# A nanobody against a putative Se/S carrier protein

The starting design is a 113-residue nanobody set against helix and strand residues of its target, the putative Se/S carrier protein-like domain-containing protein of *Enterococcus malodoratus*. All structures and effects here come from computation, with none measured experimentally.

Target sequence: MQTYGVALFYSTREAMKAEKIAKEAQLAVRIIPTPEKIHASCGFSLKYPLNEEDSLSSLLAEGEIASEGFYHAIQEGLKTEYTLIQKG

Starting design: QVQLQESGGGLVQPGGSLRLSCAASGTDLSEDIVGWYRQAPGKERELVASILTIDQDFYAESVEGRFTISRDNVKNTLYLQMNSLKPEDTAMYYCRDDVYDSWGQGTQVTVSS

Numbering runs sequentially along each chain and follows no antibody scheme. The binder's Ile33, in CDR1, nestles among target Thr12, Met16, Ile31 and Phe44. In CDR2, Leu52 meets target Ile31 and Phe44, and Gln56 hydrogen-bonds to the backbone of that Ile31. Binder Phe58 and framework Leu47 rest on target Pro33, while Asp98 in CDR3 lies against target Phe44. Each trial modifies the incumbent, the best design so far.

## CDR1 and CDR3 around target Met16

Trial 1 puts leucine in place of Ile33, and predicted affinity decreases. Isoleucine fits among target Thr12, Met16, Ile31 and Phe44, whereas the variant cannot be placed reliably. Leucine is equally large and similarly hydrophobic, so branching probably matters here.

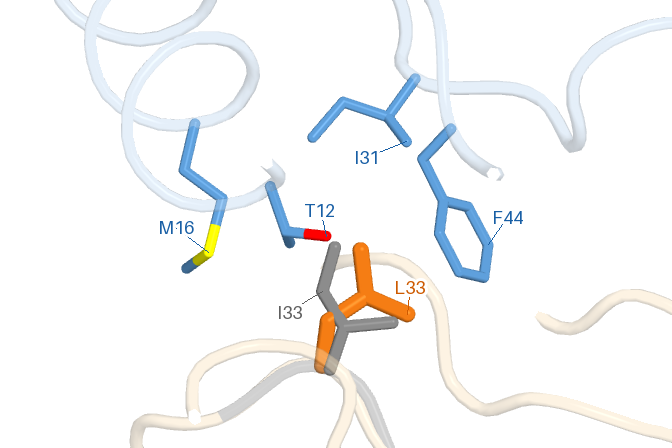
Leucine (new, orange) in place of Ile33 (old, gray), with target Thr12, Met16, Ile31 and Phe44 (blue). Throughout, dashed lines are the polar contacts of just the one model drawn; the description keeps to bonds found in a majority of the models.

Trial 2 combines serine in place of Ile33 with phenylalanine in place of Tyr100. This is a much poorer predicted binder, with no dependable pose. Serine would withdraw nonpolar bulk from the interface, while Tyr100 only grazes target Arg13. That points to position 33, although the replacements are not separated.

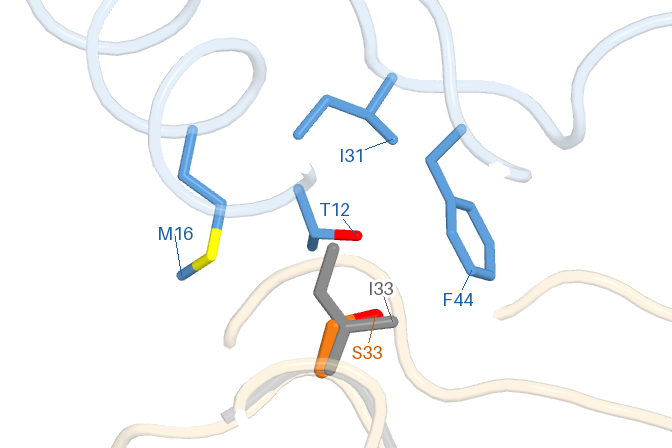
Serine in place of Ile33, laid onto the earlier pose, with target Thr12, Met16, Ile31 and Phe44.

In trial 3, threonine in place of Val99 is predicted to be helpful. Valine only brushes target Thr12, Arg13 and Met16; threonine settles against Arg13 and Met16, and binder Tyr100 now rests on Arg13 too. A hydroxyl on a similarly shaped side chain may suit this partly polar surface. The replacement is kept.

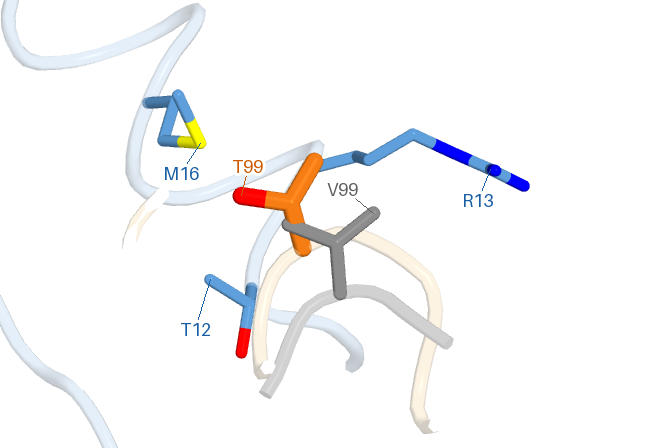
Threonine in place of Val99, with target Thr12, Arg13 and Met16.

Trial 4 tries tryptophan in place of Ile33, and the predicted effect is strongly negative. Isoleucine's contacts give way to an uncertain pose, plausibly because the indole ring is too bulky for the space.

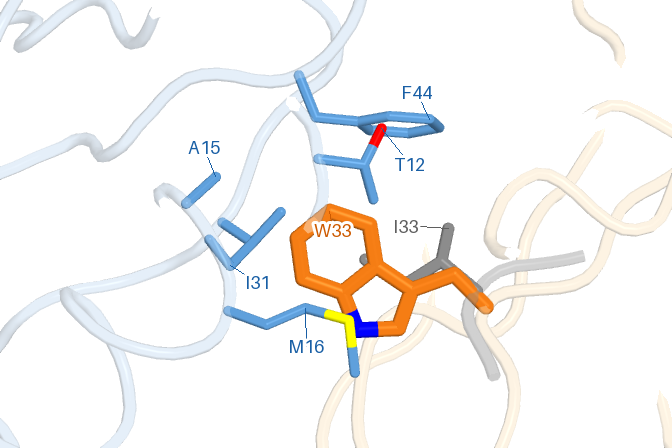
Tryptophan in place of Ile33, with target Thr12, Ala15, Met16, Ile31 and Phe44.

With alanine in place of Thr99, in trial 5, predicted affinity decreases sharply. No reliable complex emerges. A lone methyl group probably cannot reproduce threonine's fit against target Arg13 and Met16.

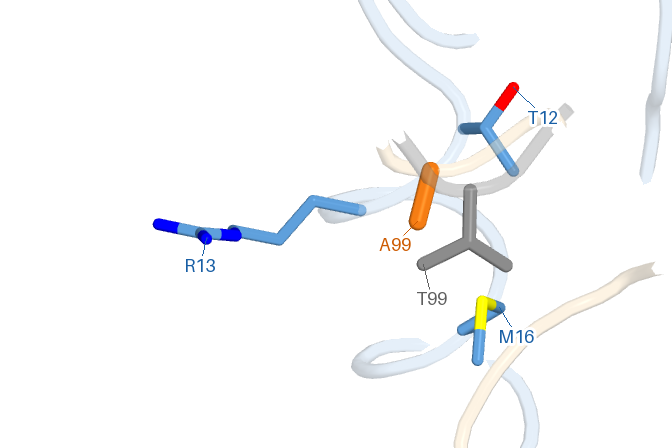
Alanine in place of Thr99, with target Thr12, Arg13 and Met16.

## CDR2 and its neighboring loops

Trial 6 puts aspartate in place of Ile54 and gives a better predicted binder. Isoleucine has no consistent target partner, whereas aspartate forms a salt bridge with target Lys23. That attraction apparently outweighs repulsion from nearby target Glu19. This design becomes the incumbent.

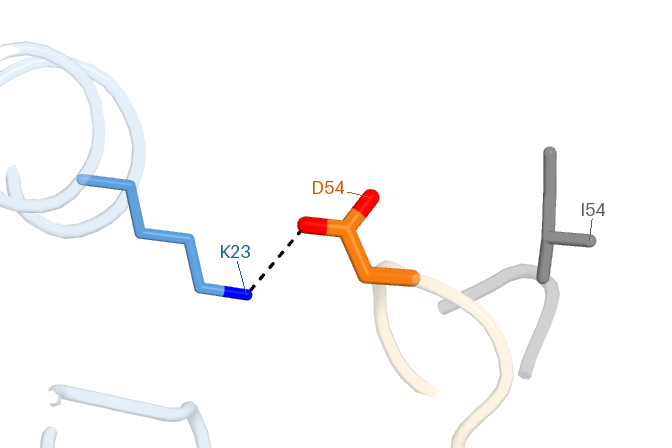
Aspartate in place of Ile54, with the old binder laid onto the new pose, beside target Lys23.

Trial 7 pairs leucine in place of Asp57 with tyrosine in place of Phe58. Predicted affinity increases, and both carry forward. Position 57 has no lasting target contact before or after, and either aromatic ring at 58 lies on target Pro33, so the contacts leave the gain unexplained.

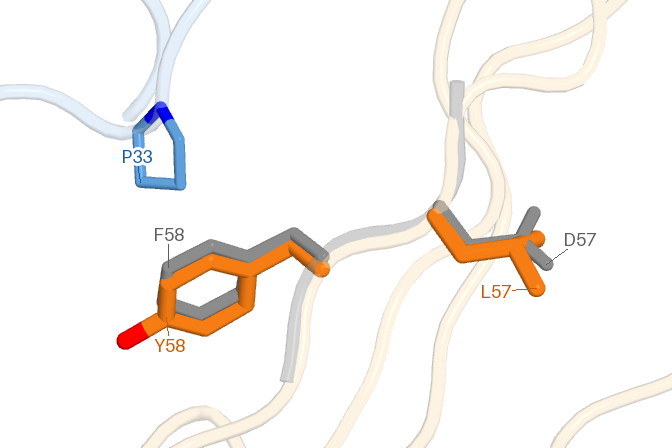
Tyrosine in place of Phe58 and leucine in place of Asp57, with target Pro33.

In trial 8, glutamate in place of Asp32 and isoleucine in place of Leu52 are together predicted to be very harmful. Position 32 loses its faint touch on target Met16. Ile52 keeps target Phe44 and adds Ile31, whose backbone regains its hydrogen bond with binder Gln56. However, binder Thr53 loses its hydrogen bond and packing with target Glu19, and Asp54 loses its bridge to target Lys23. CDR2 may shift toward the strand at the expense of the helix.

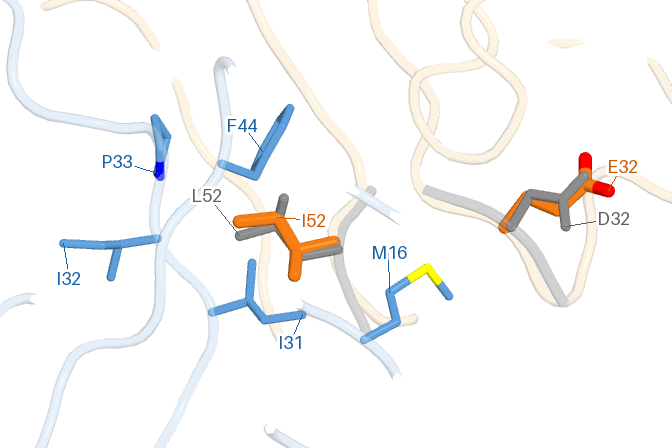
Isoleucine in place of Leu52 and glutamate in place of Asp32, with target Met16, Ile31, Ile32, Pro33 and Phe44.

Trial 9 introduces alanine in place of Leu52 and serine in place of Thr99, with a strongly negative predicted effect. Ala52 gives up target Phe44 and scarcely reaches Ile31, while Ser99 only skims target Thr12, Arg13 and Met16. Binder Asp98 also loses its backbone hydrogen bond to target Thr12. Both smaller side chains seem to loosen the fit, in unknown shares.

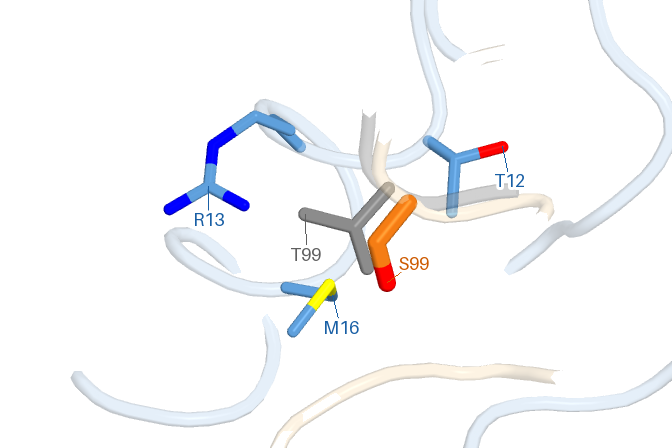
Serine in place of Thr99, with target Thr12, Arg13 and Met16.

Trial 10 brings arginine in place of Gln56 and glutamate in place of Tyr100. The predicted effect is positive. Where glutamine merely grazes target Arg30, arginine lies against it despite their like charges, forms a salt bridge with target Glu19 and hydrogen-bonds to the backbone of target Ile31. Glu100 exchanges tyrosine's packing on target Arg13 for a salt bridge. Binder Leu47 and Asp98 also gain packing against target Phe44 and Thr12, respectively. Complementary charges plausibly explain the gain, and both replacements join the incumbent.

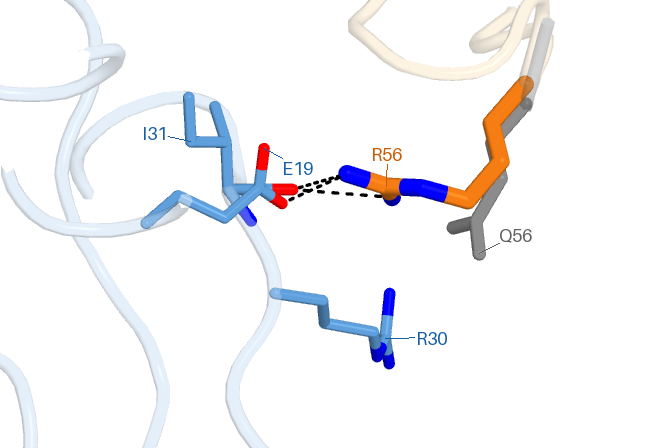
Arginine in place of Gln56, with target Glu19, Arg30 and Ile31.

## The surfaces at target Pro33, Met16 and Phe44

Glutamine in place of Tyr58, in trial 11, makes a much poorer predicted binder. Glutamine still meets target Pro33, but binder Leu47 parts from target Phe44. A flat aromatic face probably fits proline better than a flexible amide does.

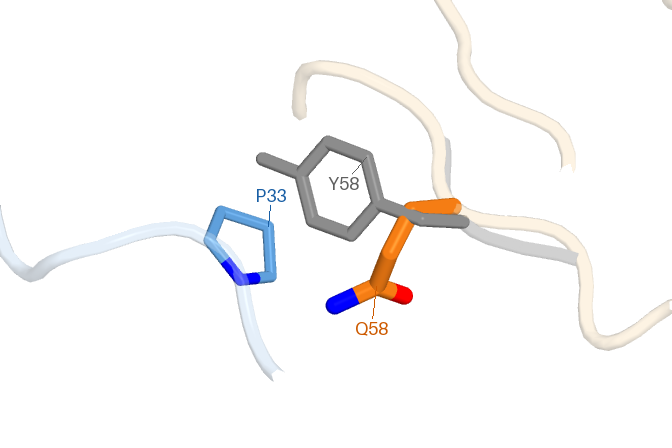
Glutamine in place of Tyr58, with target Pro33.

Trial 12 puts valine in place of Thr99, and predicted affinity decreases. Valine contacts target Arg13 as well as Met16, while the incumbent's threonine meets only Met16. Yet binder Leu47 and Asp98 lose their packing on target Phe44 and Thr12, suggesting that threonine helps seat the wider interface.

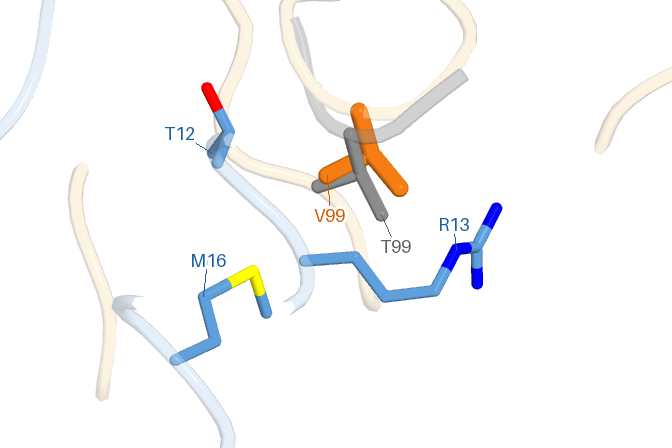
Valine in place of Thr99, with target Thr12, Arg13 and Met16.

Trial 13 combines leucine in place of Ile33 with glutamate in place of Tyr58, a pair predicted to be very harmful. No trustworthy pose remains. Both the altered branching at 33 and the loss of the ring over target Pro33 may contribute, as trials 1 and 11 suggest.

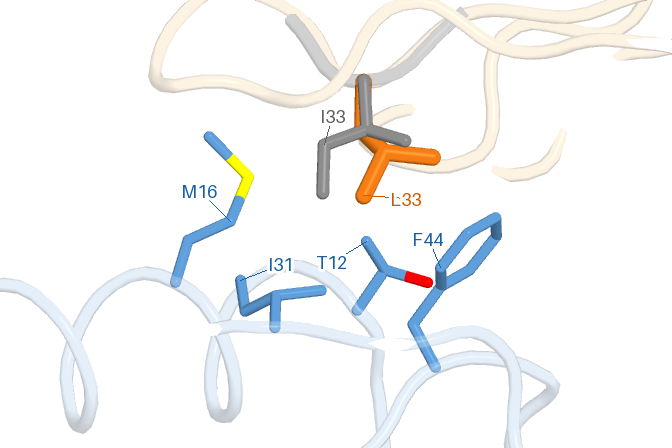
Leucine in place of Ile33, laid onto the earlier pose, with target Thr12, Met16, Ile31 and Phe44.

For trial 14, valine in place of Thr99 and tyrosine in place of Glu100, the predicted effect is negative. Valine stays on target Met16, but the salt bridge to target Arg13 becomes a glancing touch. Binder Leu47 and Asp98 lose the same packing as with valine alone, so the bridge's own contribution remains unclear.

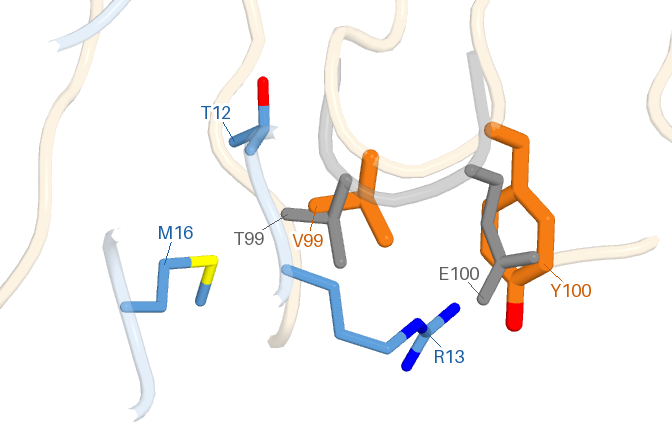
Valine in place of Thr99 and tyrosine in place of Glu100, with target Thr12, Arg13 and Met16.

Trial 15 has tryptophan in place of Ile33 and methionine in place of Arg56. Predicted affinity decreases greatly, and the binder's position becomes uncertain. Methionine cannot form arginine's bridge to target Glu19, but trial 4 suggests that tryptophan alone could account for the loss.

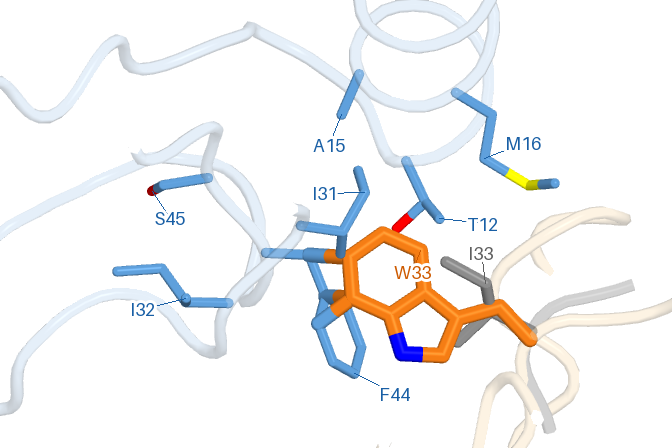
Tryptophan in place of Ile33, with target residues including Thr12, Met16, Ile31 and Phe44.

In trial 16, aspartate in place of Ser50 yields a far poorer predicted binder. This CDR2 serine lightly touches target Phe44, and the variant finds no reliable pose. Partly burying a charge beside that nonpolar ring is a likely cost.

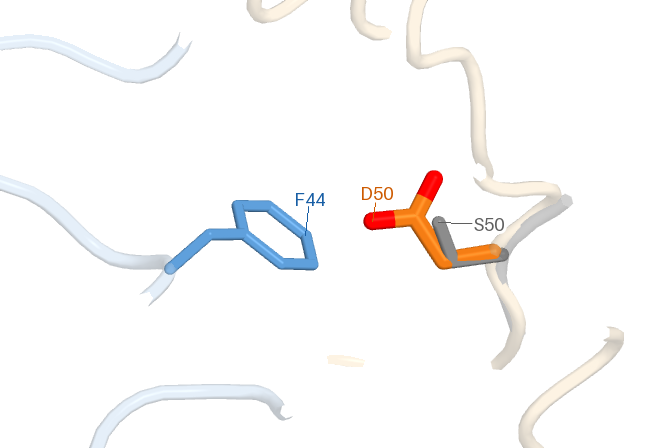
Aspartate in place of Ser50, laid onto the earlier pose, with target Phe44.

## The whole interface

The best design is the incumbent from trial 10, a far better predicted binder than the start, with a confidently modelled interface. It carries Asp54, Arg56, Leu57, Tyr58, Thr99 and Glu100.

Final design: QVQLQESGGGLVQPGGSLRLSCAASGTDLSEDIVGWYRQAPGKERELVASILTDDRLYYAESVEGRFTISRDNVKNTLYLQMNSLKPEDTAMYYCRDDTEDSWGQGTQVTVSS

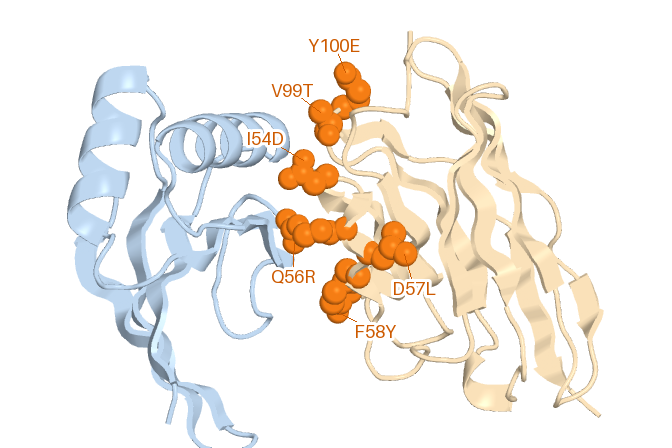
The final complex, with the target pale blue, the binder pale orange and side chains that differ from the start as orange spheres.

The predictions favor a closely fitted nonpolar center: binder Ile33 among target Thr12, Met16, Ile31 and Phe44, leucines at 47 and 52 against target Phe44, and an aromatic ring at 58 over target Pro33. At 99, beside target Met16, they prefer threonine to valine or alanine.

Around that center, they favor complementary polar groups: binder Asp54 facing target Lys23, Thr53 hydrogen-bonded to target Glu19 and, supported as a pair, Arg56 and Glu100 facing target Glu19 and Arg13. They argue against reshaping Ile33, placing a negative charge at 50, shrinking 52 and 99 together, or gaining a local contact at the cost of CDR2's hold on the target helix.